# Substitutions in a minibinder against ATP synthase mitochondrial F1 complex assembly factor 2

The target, from Sar: MLAFRFAPFRPSLRGLVTATTPKKIKRFYEDVTVHQSGDFWHVLLDGKVVKTPRGTVLELPGKGVAKQVAMEWTAQETHLQPLEMPFTTIGCTALDITREDPAACVERLLPFLEMDTVCFQGDGEVLAERQQQEWGPLREWFQTQYGVRLSLASGLAAPQHPEETLPKVAEKLHDKDPWELCALEIATQTAKSLVVASALLDRHNTAEEILRLAQLEEDFQIERWGMVEGEHDITETEMLKWFAACREFGRAQRHAE

The starting minibinder, 63 residues long: DNFDRKLREVLSAARFFFRILFRQMALEFLVAGGPEDVREIARRYRRQVDQFLEKYAEVLRSD

Backbone model:
């Protein structure tokens, strides 16, 4: 059984990590197929199963995400472009990293809720009103979904959430499988908000709506003072790419297949 | 007079920019995986600050 290793470990939300594969890999296959094996789906390159960088069979939890992975491999031209393969990246990261230590993943997520972007009120009437209109319903949805309360902060102080909020959310995060938890972490890092990323994965919002929710303050800044050249480490196109891929790893999508 | 108006605009932009930047930077430090991550985070935010300051130094020098 041949194993192919595919290797972006983790995208940087603030800029591309120059974790170059030491050597570019030429496309070495012609046919890409999808095969179901028990409860999981595999992608095959000329009949050979794709494996993660650590040598694990790339098991995917649904037909839809497996088709997306297959489309990524089919779309490669002369050389493999790992940065154009977010579905493959999520699948590999879920198996090699998240599944190996899901508690560590949960612990990395909680600071994003503790200092969640949507829990900071802006100064001035225009920004605060926009935030209330857009983020207010999102906070209420999250509170209902997790059975918790969120507090708001202004200025540089952190929100003072009730003591039980973070532990309660952590309990529910531990119920997620590795693929959903991994996708949630990537979306959370991209959005700077566990609340926004949860809305993405639970399909409360579309990926395009999620982009605007995550960029609300930046959009206001640009409208008011214009773009500062070179200030953004990740483009909106790149953010949307990751949001769209993460959304497909949500549990509701997998059950509908 | 014109300079005073420009200065007030620059200070408003700076207050907004640094408020977002400090919140995001603090969050990234909280989740950093080790000293290499901290250094990379600091370099990235330093670049953003440098670019902001250069833009507005030019605005204040011009008419």
């Amino acid at each position: 059984m041949l194993a192919f290793r595919f290797a972006p470990f983790r995208p940087s939300l603030r800029g591309l990590v120059t974790a170059t594969t030491p050597k570019k890999i030429k496309r070495f296959y012609e046919d890409v197929t999808v095969h179901q094996s028990g409860d999981f789906w595999h992608v095959l390159l000329d009949g050979k199963v794709v494996k993660t960088p650590r040598g694990t069979v790339l098991e995917l939890p649904g037909k839809g995400v497996a088709k997306q992975v297959a489309m990524e491999w089919t779309a490669q031209e002369t050389h493999l472009q790992p940065l154009e393969m977010p579905f493959t990246t999520i699948g590999c990261t879920a198996l090699d990293i998240t599944r190996e230590d899901p508690a560590a993943c949960v612990e990395r997520l909680l600071p994003f809720l503790e200092m969640d972007t949507v829990c900071f009120q802006g100064d001035g009437e225009v920004l605060a009103e926009r935030q209330q209109q857009e983020w207010g319903p999102l906070r209420e949805w999250f509170q209902t979904q997790y059975g918790v309360r969120l507090s708001l902060a202004s200025g540089l102080a952190a929100p003072q959430h009730p003591e039980e909020t973070l532990p309660k959310v952590a309990e529910k995060l531990h119920d997620k499988d590795p693929w959903e938890l991994c996708a949630l972490e990537i979306a959370t890092q991209t959005a700077k908000s566990l609340v926004v990323a949860s809305a993405l994965l639970d399909r409360h919002n579309t990926a395009e709506e999620i982009l605007r929710l995550a960029q609300l303050e930046e959009d206001f800044q640009i409208e008011r003072w214009g773009m500062v050249e070179g200030e953004h480490d990740i483009t909106e196109t790149e953010m949307l790419k990751w949001f769209a891929a993460c959304r497909e790893f949500g549990r509701a999508q997998r059950h509908a297949e | 007079d014109n300079f005073d108006r420009k200065l007030r605009e620059v200070l408003s932009a700076a207050r907004f920019f640094f408020r977002i930047l400090f919140r995001q930077m603090a969050l990234e430090f909280l989740v950093a995986g080790g000293p290499e991550d901290v250094r990379e985070i600091a370099r990235r935010y330093r670049r953003q600050v440098d670019q902001f300051l250069e833009k507005y130094a030019e605005v204040l020098r011009s008419d």

The binder's first helix makes most of the contacts. Its F16 sits among target L127, E217, F220, Q221 and W225, while its L27 and V31 cover a hydrophobic patch around target P111 and F112. Nearby, target D123, E217 and R224 form salt bridges with the binder. The second helix adds contacts around target V228 to D233.

All structures and binding outcomes here come from computation, with nothing measured. Target residues are labelled as such, and all others are the binder's. Each mutant is built from and compared with the incumbent, the best design so far.

## L27->Y + L30->M

L27 rests on target P111, F112 and M115, and L30 grazes the same patch. The mutant ranks lower, with no reliable bound arrangement. Tyrosine may be too bulky or polar here, though the methionine could also contribute.

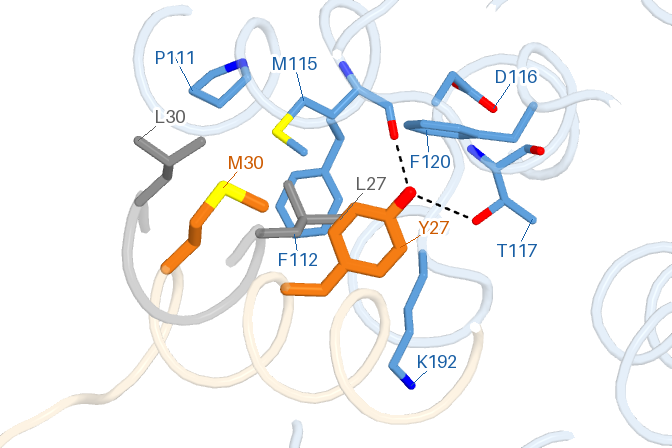
L27->Y + L30->M near target P111, F112 and M115, with old side chains gray, new ones orange and target residues blue. Throughout, dashed lines are the polar contacts of just the one model drawn; the text follows the consensus of the predictions, so the two can differ.

## F16->K + L27->Y

F16 fills the pocket lined by target L127, F220 and W225, while L27 covers the hydrophobic patch. Predicted binding is far worse, and the binder's placement is uncertain. Putting a charge where an aromatic ring sat is probably costly, although L27->Y shares the suspicion.

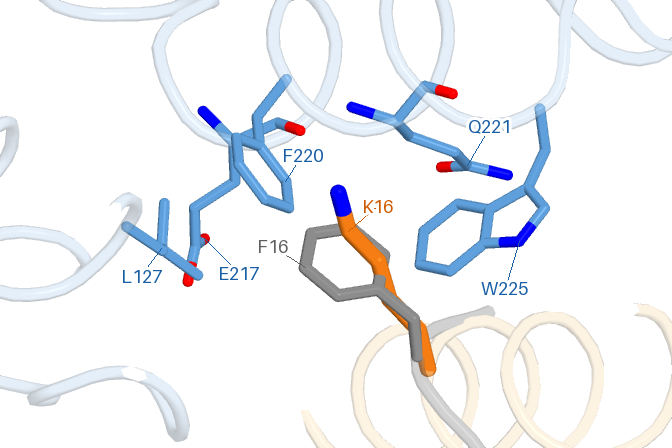
F16->K, overlaid on the incumbent's pose, among target L127, E217, F220, Q221 and W225.

## E9->D + A13->F + R19->T

E9 pairs with target R224, both E9 and A13 contact target W225, and R19 hydrogen-bonds to the backbone of target Q121. The mutant ranks about level, so the incumbent stays.

D9 keeps the salt bridge and F13 adds target Q221, but T19 loses the backbone bond. The binder also shifts and sheds contacts elsewhere, so gains and losses may cancel.

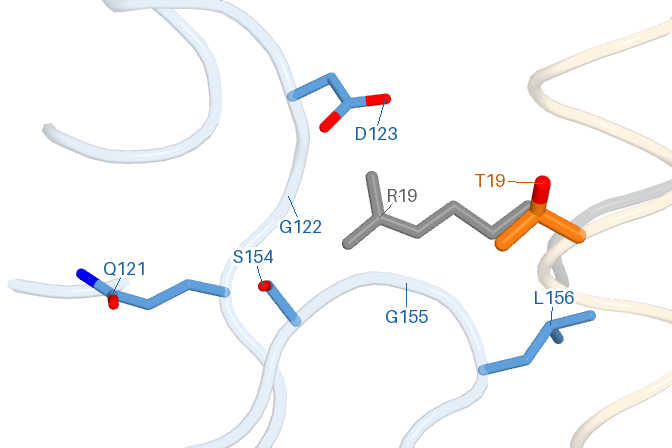
R19->T beside target Q121, D123, G155 and L156.

## F16->H + R23->A

F16 occupies its pocket, while R23 lies against target F120 and pairs with target E217. This mutant comes out far behind in the prediction, without a dependable pose. A more polar ring and a deleted salt bridge plausibly undermine the centre of the interface together.

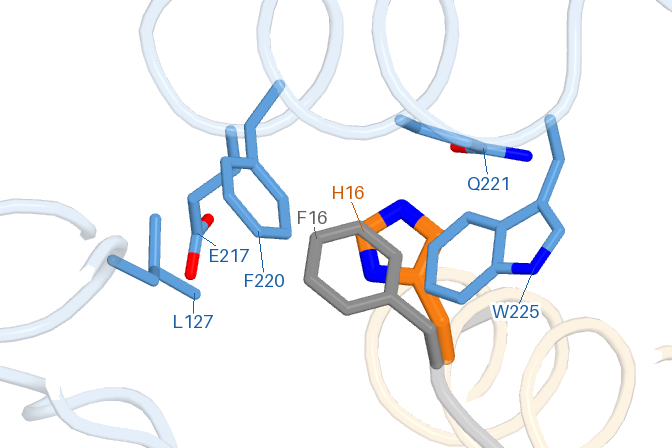
F16->H, overlaid on the incumbent's pose, among target L127, F220 and W225.

## S12->E + A26->V

S12 only brushes target W225, and A26 has no consistent partner. The mutant is predicted to bind better and becomes the incumbent.

E12 forms a salt bridge with target R224 and leans on target W225, although E9 loses its hydrogen bond to that tryptophan. V26 reaches target M115. Either substitution may help by putting an underused position to work.

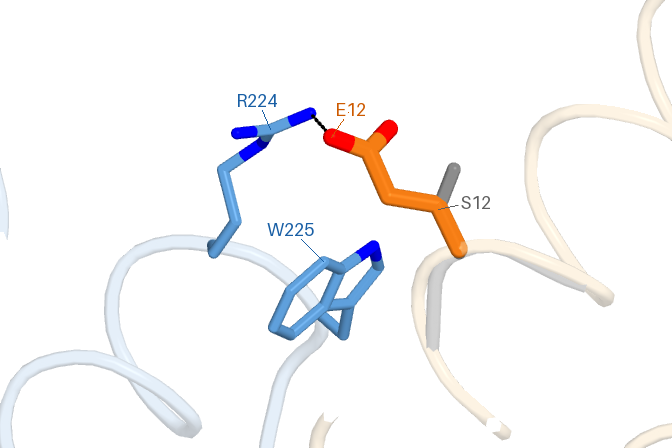
S12->E beside target R224 and W225.

## F17->P + Y56->R

F17 lightly touches target Q221, and Y56, on the second helix, skims target W225. The pair ranks far lower and cannot be placed with confidence. Such faint contacts hardly explain the loss. More likely, proline, which lacks a backbone hydrogen-bond donor, disrupts the helix beside F16.

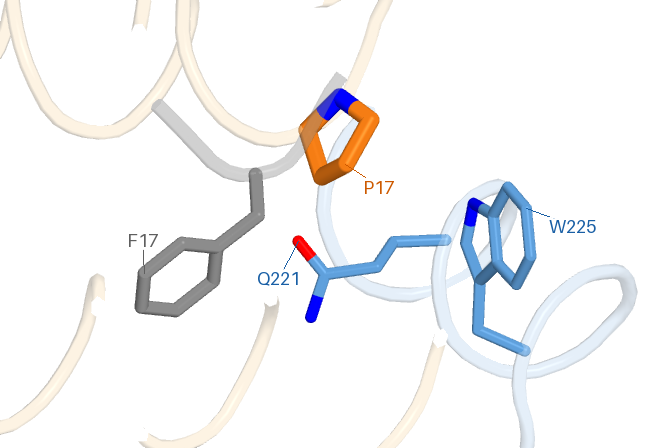
F17->P near target Q221 and W225.

## V26->N + L27->D + L30->V

Together, V26, L27 and L30 cover target P111, F112 and M115. The prediction puts the mutant far behind, with no trustworthy pose. Asparagine and aspartate probably pay too much to shed water against this nonpolar surface.

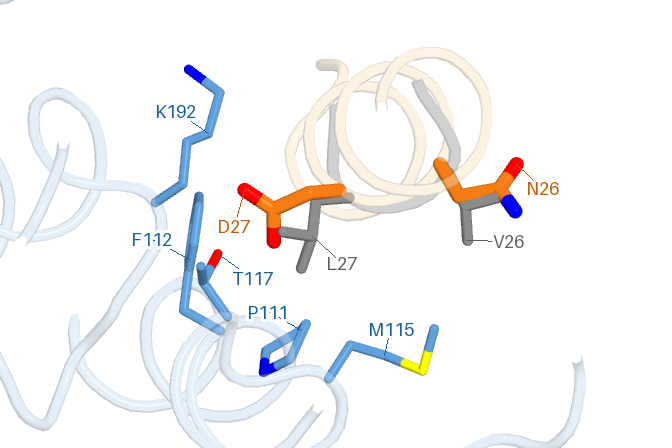
V26->N + L27->D, overlaid on the incumbent's pose, near target P111, F112 and M115.

## A13->F + L30->K

A13 touches target W225, and L30 sits on target P111. This mutant ranks higher, and both substitutions are carried forward.

F13 spreads across target F4, Q221 and W225. K30 lies along target P111 and M115 and pairs with target E114, a setting that seems to suit lysine's hydrocarbon stem and charged tip. A13->F brings no net gain in its earlier combination, so it cannot take the credit alone.

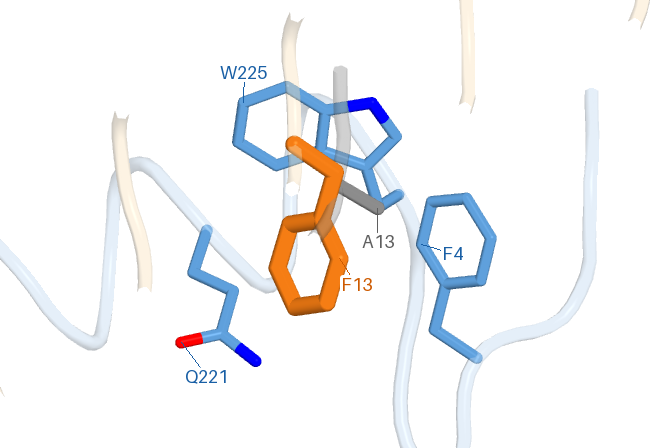
A13->F among target F4, Q221 and W225.

## E9->T + R19->Y + K55->L

E9 contacts target L2, R224 and W225, R19 meets target Q121 and G155, and K55 grazes the target's N-terminus. Binding is predicted to be worse.

T9 retains only target L2, Y19 rests on target G155 and L156, and L55 makes little contact. Losing a salt bridge and hydrogen bonds may account for the decline.

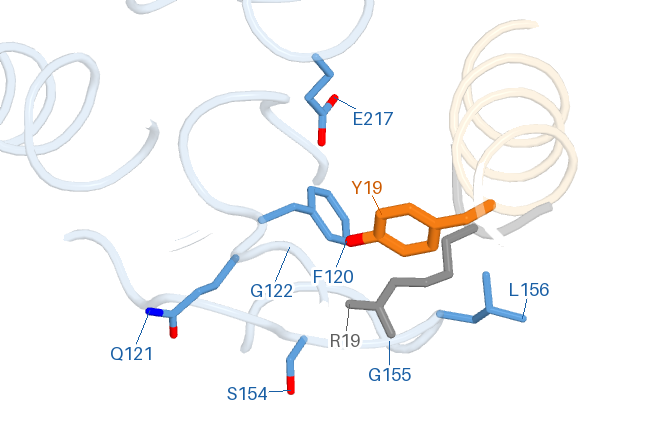
R19->Y near target Q121, G155 and L156.

## R19->E + L27->M + Q48->K

R19 bonds to the backbone of target Q121, L27 covers target P111 and F112, and Q48, on the second helix, skims target A7 and P8. The ranking hardly moves, and the incumbent stands.

In a shifted pose, E19 touches target L156, M27 meets target F112 and K192, and K48 bonds to target E231 and D233. Methionine may preserve enough hydrophobic character, with K48 perhaps offsetting losses elsewhere.

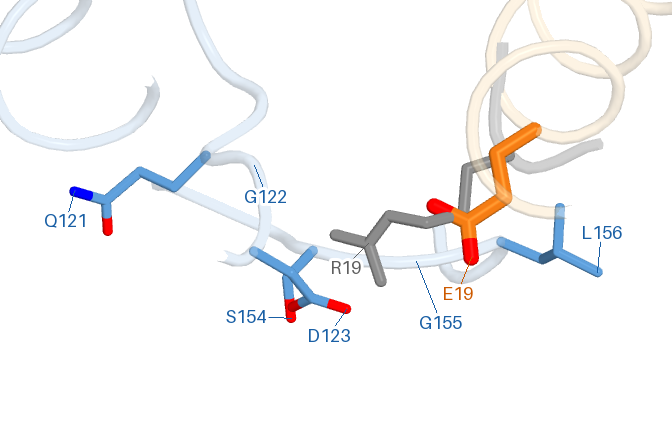
R19->E beside target Q121, D123 and L156.

## R19->K + Q24->M + K30->Y

R19 contacts target Q121 and G155, Q24 lies against target F9 and K192, and K30 pairs with target E114. The mutant falls behind in the prediction.

K19 keeps the backbone bond and gains a salt bridge to target D123, and M24 adds target P8. Y30, however, retains only target P111, making the lost lysine contacts a plausible cause.

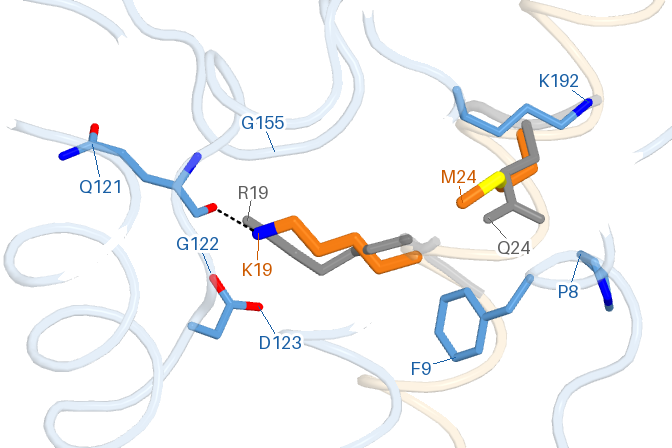
R19->K + Q24->M with target P8, F9, Q121, D123 and K192.

## R19->Y + V26->A + L27->N

R19 bonds to target Q121, V26 touches target M115, and L27 rests on target P111 and F112. This combination ranks far lower.

Y19 again lies on target G155 and L156, while A26 loses steady contact and N27 scarcely reaches the patch. The drop exceeds that of the other R19->Y mutant, suggesting that hydrophobic cover at 26 and 27 matters.

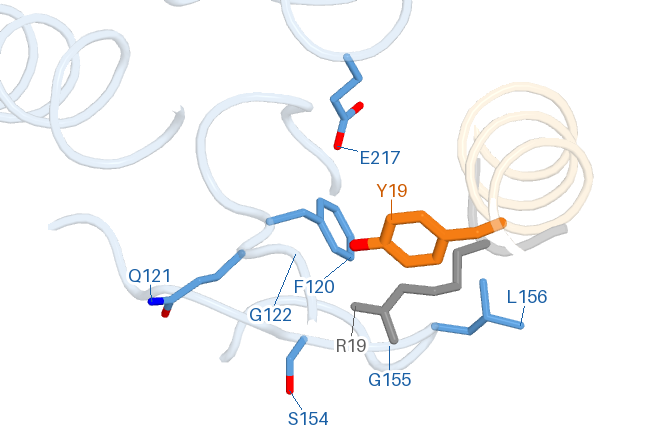
R19->Y with target F120, Q121, G155 and L156.

## E9->D + F17->R

E9 contacts target L2, R224 and W225, and F17 now leans on target F9. Predicted binding is essentially unchanged, and neither substitution is kept.

D9 preserves the glutamate's contacts. R17 lies against target F6 and F9 and hydrogen-bonds to target A7 and Q221, while E28 loses a salt bridge to target R14. Both replacements appear tolerated, but extra contacts need not bring a gain.

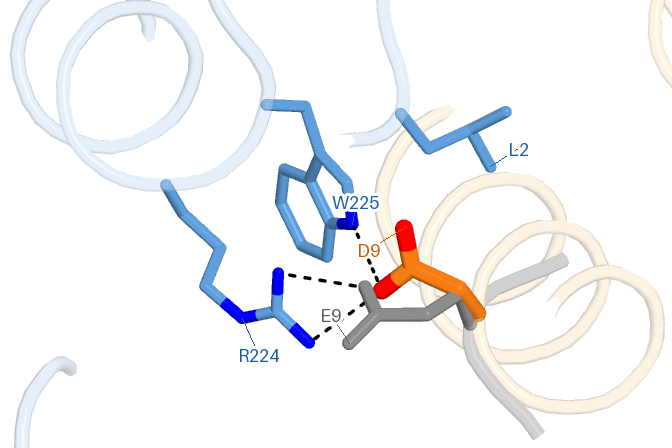
E9->D beside target L2, R224 and W225.

## F22->N + V31->L + Q48->M

F22 rests on target L156, V31 touches target P111 and F112, and Q48 brushes target A7 and P8. The mutant comes out ahead in the prediction and takes over as incumbent.

N22 stays against target L156 and adds a hydrogen bond to its backbone. The longer L31 extends to target R108, and M48 settles on target P8. A closer fit around the edges may explain the gain, though no substitution is tested alone.

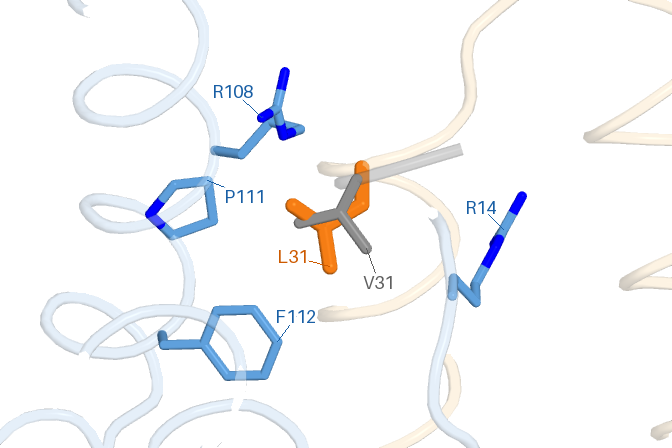
V31->L near target R14, R108, P111 and F112.

## F13->L + K30->E

F13 nestles among target F4, F6, Q221 and W225, and K30 pairs with target E114. The mutant is predicted to bind worse.

L13 touches only target W225 and E229, and E30 places a negative charge near target E114. Reduced aromatic packing and charge repulsion could both contribute.

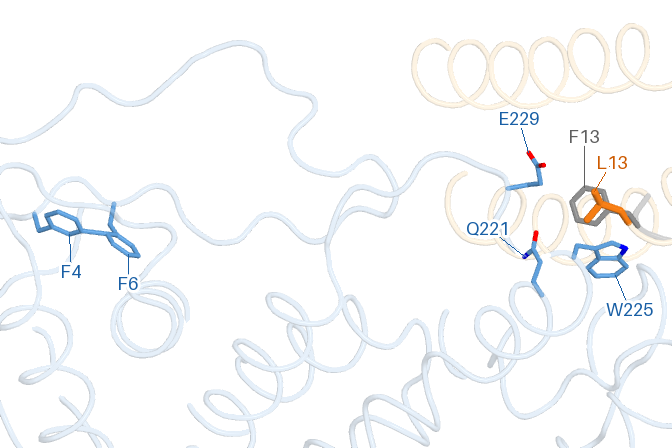
F13->L among target F4, F6, Q221, W225 and E229.

## R15->K + F17->R + Q24->D

R15 pairs with target D123, F17 lies on target F6 and P8, and Q24 hydrogen-bonds to target P8 and K192. The result is roughly a tie in rank, leaving the incumbent in place.

K15 touches target D123 without the salt bridge, R17 meets target F9, and D24 pairs with target K192. R19 switches from target D123 to target E217. The rearranged charge pairs seem to balance out.

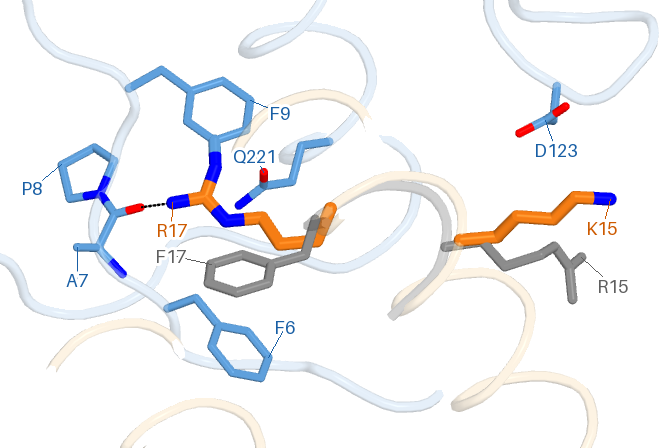
R15->K + F17->R near target F6, P8, F9 and D123.

## The final design and what this target wants

The best design carries S12->E + A13->F + F22->N + A26->V + L30->K + V31->L + Q48->M. It ranks far higher than the start, and its interface is predicted with confidence.

Its sequence: DNFDRKLREVLEFARFFFRILNRQMVLEFKLAGGPEDVREIARRYRRMVDQFLEKYAEVLRSD

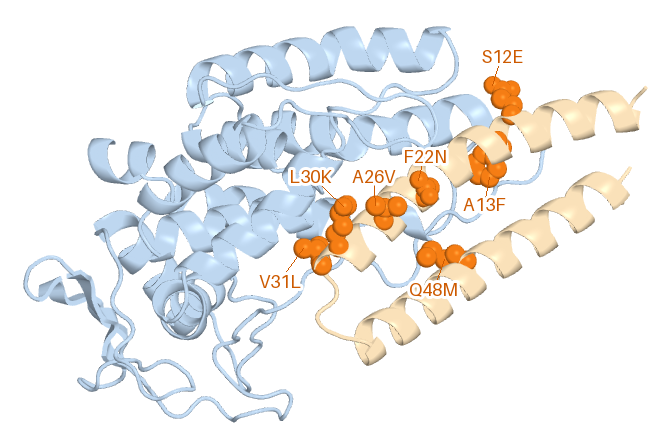
The final complex, with the target pale blue, the binder pale orange and side chains that differ from the start as orange spheres.

The predictions favor an unbroken first helix spanning two hydrophobic areas. Aromatic F13 and F16 serve the one around target W225. Nonpolar V26, L27 and L31 cover the one formed by target P111, F112 and M115, with methionine apparently tolerated at 27.

Around these, the favored design matches charges: E12 with target R224, R23 with target E217, and K30 with target E114. N22 offers a hydrogen bond to the backbone of target L156, and M48 adds nonpolar contact with target P8. Position 9 accepts either acid, and 17 accepts phenylalanine or arginine. Position 19 is less clear, since some mutants lose its arginine without a net cost.

The predictions argue against polar or charged replacements at 16, tyrosine or small polar residues at 27, an acid at 30, and proline within the first helix. Because every mutant combines substitutions, each of these preferences remains an inference.